How does a small helical protein grip a surface where exposed hydrophobic side chains lie among serines and acidic residues? It has to cover the oily patches without leaving polar groups stranded. That is the problem posed by this site on a nucleotidyltransferase family protein from Paenibacillus alginolyticus. Every structure and outcome here comes from a prediction model, and none has been confirmed by experiment.

Target sequence: MIMPKLIEAKSVKCSTIRSLNQSEISAIHDLYPLIVREFGPIEIILFGSKARGDHTEYSDVDLLIFTSAKDNWTNLSKLSSITFDVNIKYGTGLSCKIANVSQWEDPDYFTLPFPKNVREAAINIVL

Starting minibinder: MDELEEKIKKKYKKLLKKMKKIVKKFKKKKKGLSKDDPNYTLISTMILYGVVVLKKIDRFFKKEPKSKKAQGVILRALKRLDLLFDDIEEYLK

Modelled complex:
């Protein structure tokens, strides 16, 4: 529903993603309702080395949060605060970014390096 | 103050200086950037993320007991931010 058509990511249950350890899985399960409370319906996309499978044990968990919420200062502050607190609780390295759905559907944005890196390997996390 | 806490403080201060330089360069360079340039929005967003992370770390050190686990998470966040700032600096050259 929220994920833009330009990212055709395979849906995978969080607990079965091989690149995630148990603490990271638990952190994402705790993270999700906190973000939904703030931003409404979301989809979480795993990207980066853990989606590609070329990660190390010290790799961060790169997460893209698709939402109708704007990527303004207030919302980035809320997301960063939630993510930081979850990371402290679980000892994890979650790295969350807001992806405003309308922005990601813009063809001019689609060609930028960051959206391209996400498209190369992306996993839609199902909880 | 233990060794890990000193390392964190040193890195935090370094990144504050780096961020101030980046903000100054960005303001100077954006005179040649259109507001419609996708890179203007991207760089602005990356700088805002850095500001939020550094503020959260500062509050943590002022109010909460400092466990080794929490210090490790903070150090990882600072290293990640250092890499982000390096990317922004390269773009702004």
């Amino acid at each position: 529903m929220i994920m833009p058509k330009l990212i055709e990511a395979k849906s995978v249950k969080c607990s079965t993603i091989r690149s995630l350890n148990q603490s990271e899985i638990s952190a994402i399960h705790d993270l999700y309702p906190l973000i939904v409370r703030e931003f409404g319906p979301i989809e979480i996309i795993l990207f980066g080395s853990k989606a590609r499978g070329d990660h190390t044990e010290y790799s961060d968990v790169d997460l893209l949060i698709f939402t109708s919420a704007k990527d303004n200062w207030t919302n980035l502050s809320k997301l960063s605060s939630i993510t930081f607190d979850v990371n402290i609780k679980y000892g994890t390295g979650l790295s969350c970014k807001i992806a405003n759905v309308s922005q990601w559907e813009d063809p001019d944005y689609f060609t930028l390096p960051f959206p391209k890196n996400v498209r190369e390997a992306a996993i839609n996390i199902v909880l | 103050m233990d060794e890990l806490e000193e390392k964190i403080k040193k890195k935090y201060k370094k990144l504050l200086k780096k961020m101030k330089k980046i903000v100054k360069k960005f303001k100077k360079k954006k005179k040649g950037l259109s507001k419609d340039d996708p890179n203007y929005t991207l760089i602005s967003t990356m700088i805002l993320y850095g500001v939020v992370v550094l503020k959260k770390i500062d509050r943590f050190f002022k109010k909460e007991p400092k466990s080794k686990k929490a210090q490790g998470v903070i150090l990882r966040a600072l290293k990640r931010l250092d890499l982000l700032f390096d990317d922004i600096e390269e773009y702004l050259k």

At the start, the binder's helix 2 lies along the target from Trp73 to Ile88, while helix 3 meets the target's Phe84, Ile88 and the loop carrying Asp60. Each variant is made from, and compared with, the best design so far, called the parent.

What does A70Q, a longer polar side chain in helix 3, do?

Result: Computed binding is about the same, and the parent stays. Although the pose shifts, glutamine only grazes the target's Ile88, as alanine does.

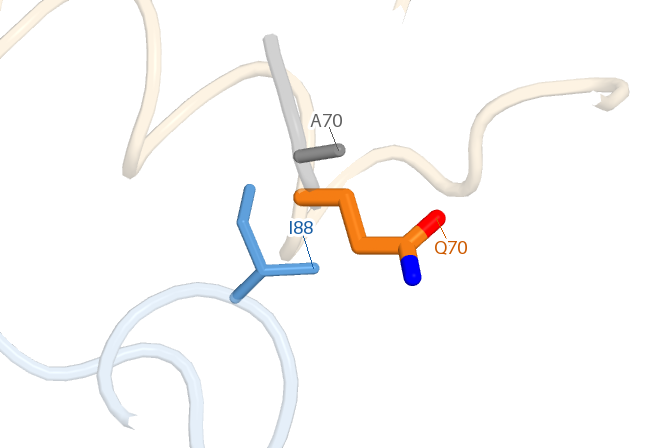
A70Q beside target Ile88, with the old side chain gray, the new one orange and target residues blue. The close-ups each come from a single predicted structure, whose polar contacts are dashed; the discussion ignores those that don't recur across predictions.

What happens when V73A shortens a side chain one turn further along?

Result: The variant is disfavored by the calculation. Val73 rests against the target's Asn87, Ile88 and Gly91, and with alanine the binder cannot be placed reliably. Valine's two methyl groups probably supply useful packing.

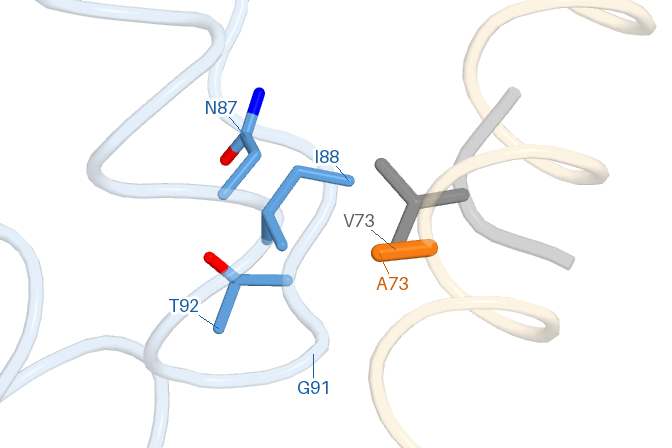
V73A with target Asn87, Ile88, Gly91 and Thr92.

How does Y49E, an acid for an aromatic ring in helix 2, fare?

Result: Computed binding goes up, and this becomes the parent. Tyrosine brushes the target's Ser80, Ser95 and Cys96, glutamate only Ser80. Elsewhere, binder Thr45 gains packing against target Leu76, and binder Arg76 a hydrogen bond to the backbone of target Tyr58, so the benefit may be indirect.

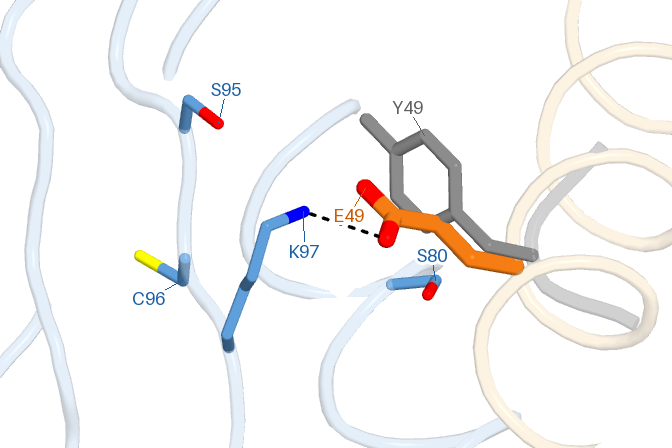
Y49E with target Ser80, Ser95, Cys96 and Lys97.

What follows from R76H in helix 3?

Result: The variant is predicted to bind far more weakly. Arg76 forms a salt bridge with the target's Asp60 and hydrogen bonds to the backbone of Tyr58 and Ser59. Histidine, shorter and mostly neutral, probably cannot do either job here, and no dependable pose emerges.

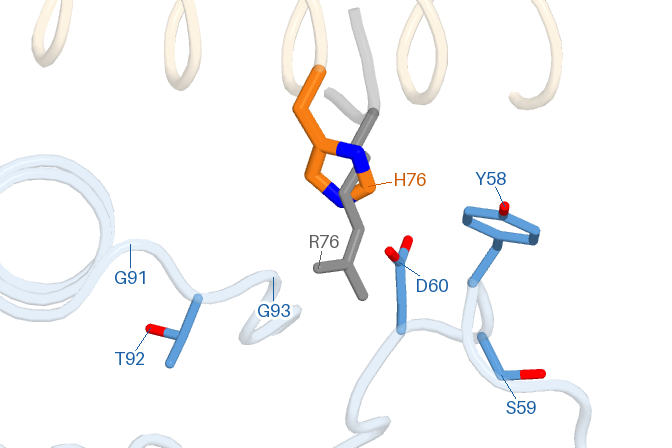
R76H with target Tyr58, Ser59 and Asp60.

What if E49M puts a flexible hydrophobic side chain in helix 2?

Result: It is inferior by the score, so Glu49 stays. Where glutamate skims target Ser80, methionine lies against Trp73, Leu76 and Ser77. Binder residues 42, 45 and 46 gain contact with target Trp73, but the binder's Thr45, Leu48 and Val52 lose their earlier partners. The new packing seems to come at the cost of the helix's previous seating.

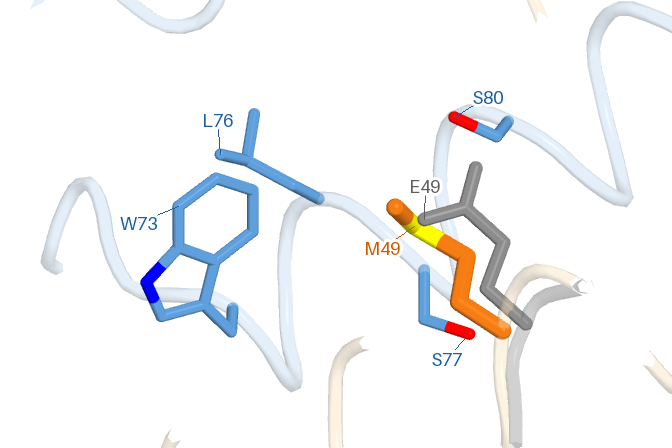
E49M with target Trp73, Leu76, Ser77 and Ser80, the old binder laid onto the new pose.

How does the branched hydrocarbon of R76I compare with arginine?

Result: Computed binding goes down sharply, and the model finds no trustworthy placement. Isoleucine's side chain has neither a charge for the target's Asp60 nor hydrogen bond donors for the adjoining backbone, which likely explains the loss.

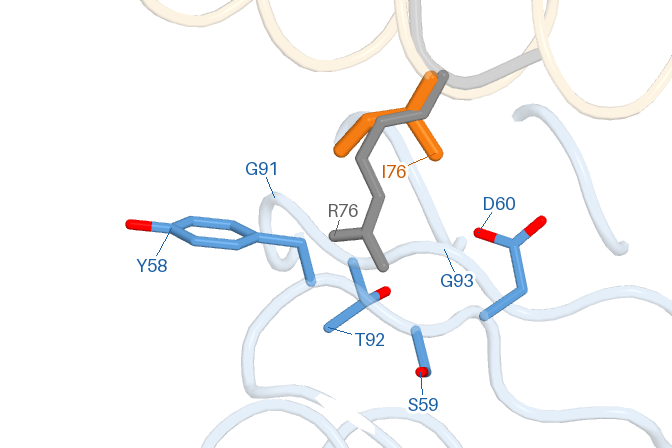
R76I with target Tyr58, Ser59 and Asp60, the variant laid onto the earlier design's pose.

And R80Y, one turn along helix 3?

Result: The calculation strongly disfavors it. Arg80 leans on the target's Asp60 and forms its own salt bridge there, whereas the tyrosine variant has an uncertain pose. This suggests that the acidic loop is best met by both arginines.

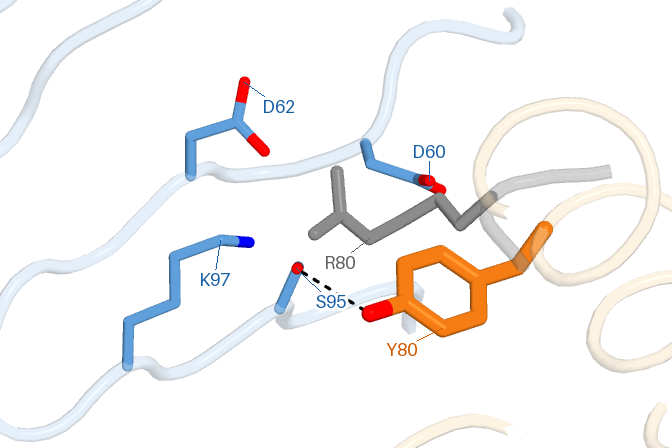
R80Y with target Asp60, Asp62, Ser95 and Lys97.

What does the large ring of I74W do in helix 3?

Result: The variant is predicted to bind more weakly. Tryptophan presses against the target's Phe84, which isoleucine hardly reaches, but binder Ile57 loses Phe84 and binder Phe60 loses target Ile88. The extra bulk appears to displace existing packing.

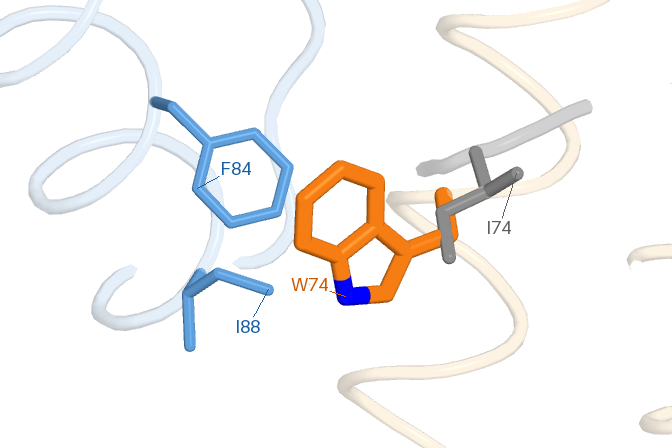
I74W with target Phe84 and Ile88.

What comes of T41D/R80Y/L84F/Y91E, spread over helices 2 and 3?

Result: The combination is far inferior by the score and has no reliable pose. Of the replaced residues, only Arg80 steadily contacts the target, at Asp60. Since R80Y alone is similarly costly, it could account for the drop, leaving the other mutations' effects unknown.

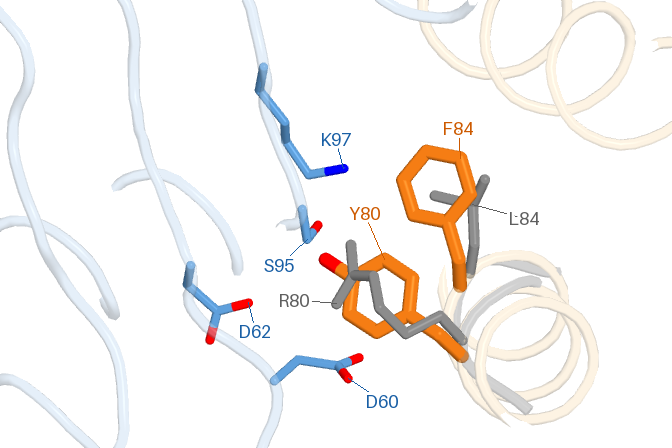
R80Y and L84F with target Asp60, Asp62, Ser95 and Lys97, the variant laid onto the earlier design's pose.

What happens when K56E reverses a charge in helix 2?

Result: The variant is predicted to bind far more tightly and becomes the parent. Lysine has a salt bridge to the target's Asp85 and a hydrogen bond to Ser81. Glutamate gives up both, keeps the packing against Ser81 and Phe84, and adds Ser80. Farther away, binder Pro38 meets target Asp108 and Leu112, and binder Thr45 trades target Leu76 for a hydrogen bond to Asp71. The local contacts do not explain so large a gain, which may come from the helix settling differently.

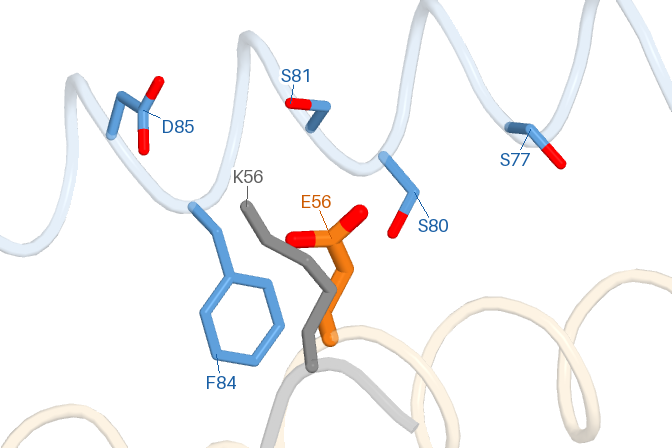
K56E with target Ser80, Ser81, Phe84 and Asp85.

How does P38A/N39R/V51D/S67N, in helix 2 and the following loop, turn out?

Result: It is favored by the calculation, and all four mutations carry forward. Ala38 keeps the target's Asp108 and exchanges Leu112 for Tyr109, while Arg39 settles against Leu112, which asparagine only brushes. Asp51 largely gives up valine's contact with target Trp73, and position 67 has no steady contact either way. No single mutation can be credited.

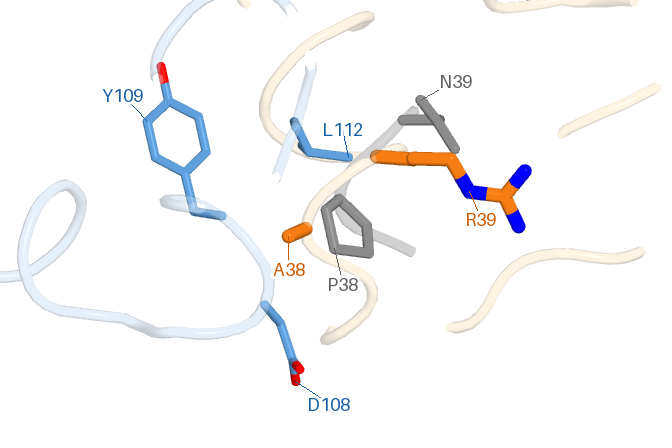
P38A and N39R with target Asp108, Tyr109 and Leu112.

What does Y91E do alone, near the end of helix 3?

Result: Computed binding hardly moves, and the parent is kept. Tyr91 now lies against the target's Pro113 and hydrogen bonds to the backbone of Phe114. Glutamate retains only the Pro113 contact, so the hydrogen bond seems to add little.

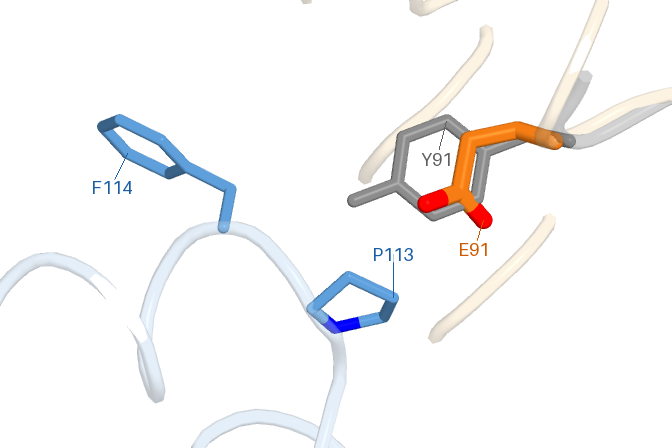
Y91E with target Pro113 and Phe114.

What about I57V, which removes one carbon in helix 2?

Result: The score is essentially level, and Ile57 stays. Despite small contact changes elsewhere, valine still reaches the target's Phe84, so either branched side chain appears adequate.

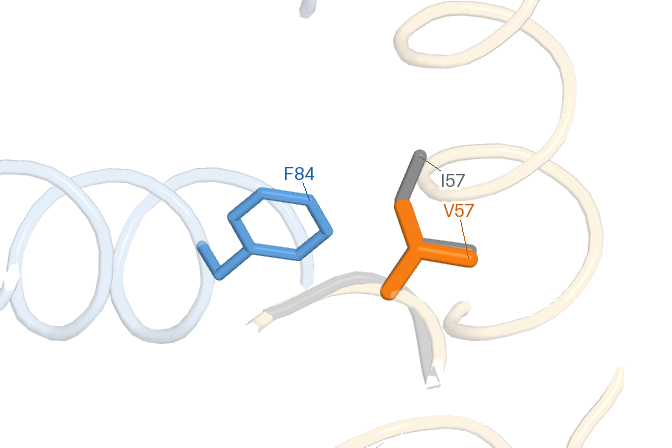
I57V with target Phe84.

How does a deeper cut in the same helix, L48A, play out?

Result: The calculation has no clear preference, so the parent stands. Leucine sits against the target's Asn72, Trp73 and Leu76, while alanine just skims the last two. New contacts may compensate, as binder Val53 reaches target Phe84 and binder Lys69 engages target Ile88 and the Lys89 backbone.

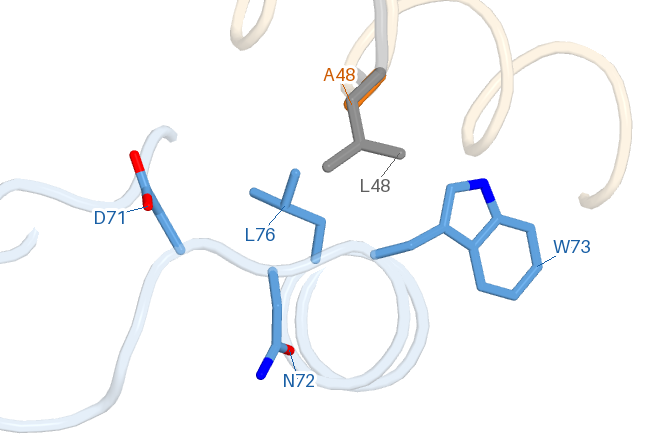
L48A with target Asn72, Trp73 and Leu76.

What if Y91Q replaces the tyrosine with a neutral amide?

Result: Predicted binding is much the same, and the mutation is not kept. Glutamine holds neither Pro113 nor Phe114 of the target, suggesting that these contacts contribute little.

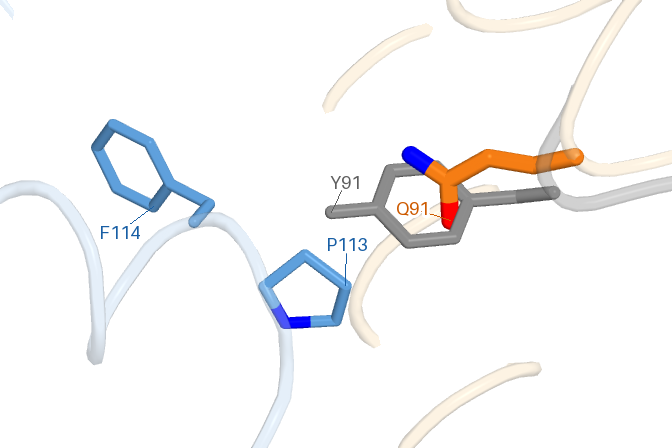
Y91Q with target Pro113 and Phe114.

Where does A38F/D51R/K69T/V73I, spanning both helices, lead?

Result: Computed binding goes down. Phe38 meets the target's Asp108 and Leu112 in place of Asp108 and Tyr109, positions 51 and 69 remain marginal, and Ile73 keeps valine's partners. The binder's Leu42, Val52 and Ala70 lose target Leu112, Ser77 and Ile88, respectively. Added bulk may disturb the fit, but no one mutation can be blamed.

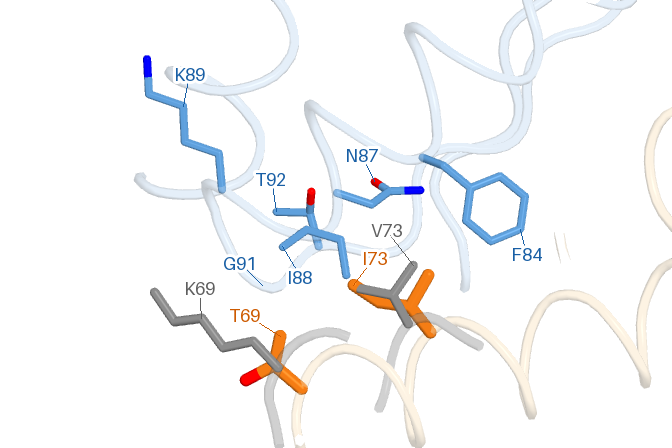
V73I and K69T with target Phe84, Asn87, Ile88, Lys89 and Gly91.

What does R76Y, a ring bearing a hydroxyl, do in helix 3?

Result: It is inferior by the score. Tyrosine only grazes the target's Tyr58 and Asp60, losing arginine's salt bridge and backbone hydrogen bonds. Binder Arg80 gains a salt bridge to target Asp62 and a hydrogen bond to Ser95, apparently too little to compensate.

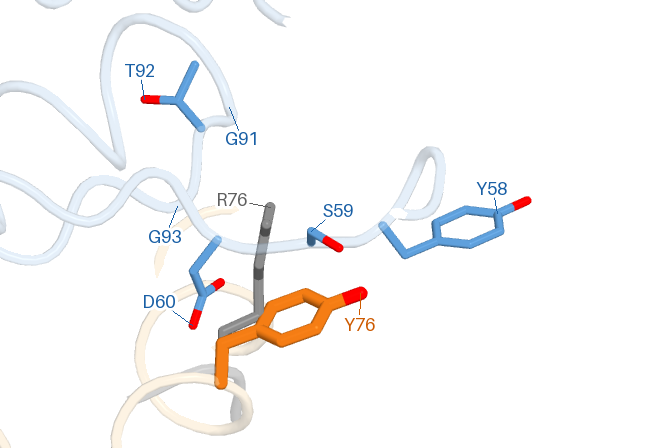
R76Y with target Tyr58, Ser59 and Asp60.

The best design overall carries P38A/N39R/Y49E/V51D/K56E/S67N and is predicted to bind far more tightly than the start, with a confidently modelled interface.

Final sequence: MDELEEKIKKKYKKLLKKMKKIVKKFKKKKKGLSKDDARYTLISTMILEGDVVLKEIDRFFKKEPKNKKAQGVILRALKRLDLLFDDIEEYLK

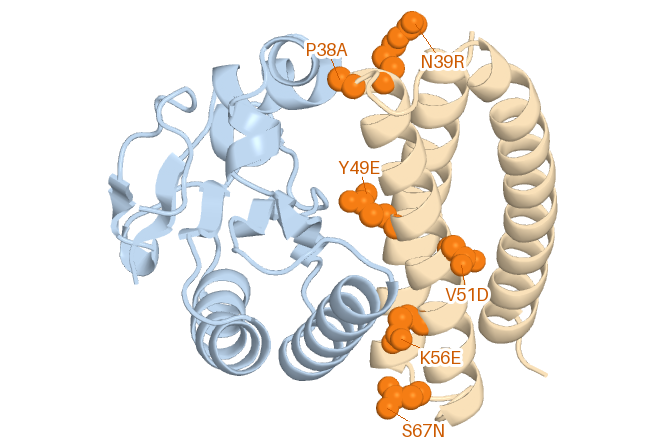
The final complex, with the target pale blue, the binder pale orange and side chains that differ from the start as orange spheres.

For this target, the predictions favor arginines at binder positions 76 and 80, facing the target's Asp60 loop. They also favor a close hydrophobic fit around target Phe84 and Ile88, supplied by the binder's Val73, Phe60 and isoleucine or valine at 57. On helix 2, glutamate is preferred over lysine at 56 and over tyrosine or methionine at 49, where it pairs with target Lys97 in the final model. Binder Ala38, Arg39 and Leu42 extend the interface to target Asp108, Tyr109 and Leu112, though their separate worth is untested. Positions 48, 70 and 91 tolerate the substitutions tried.

The calculations argue against replacing Arg76 or Arg80, shrinking Val73, or adding hydrophobic contacts at binder positions 49 and 74 that displace packing already in place.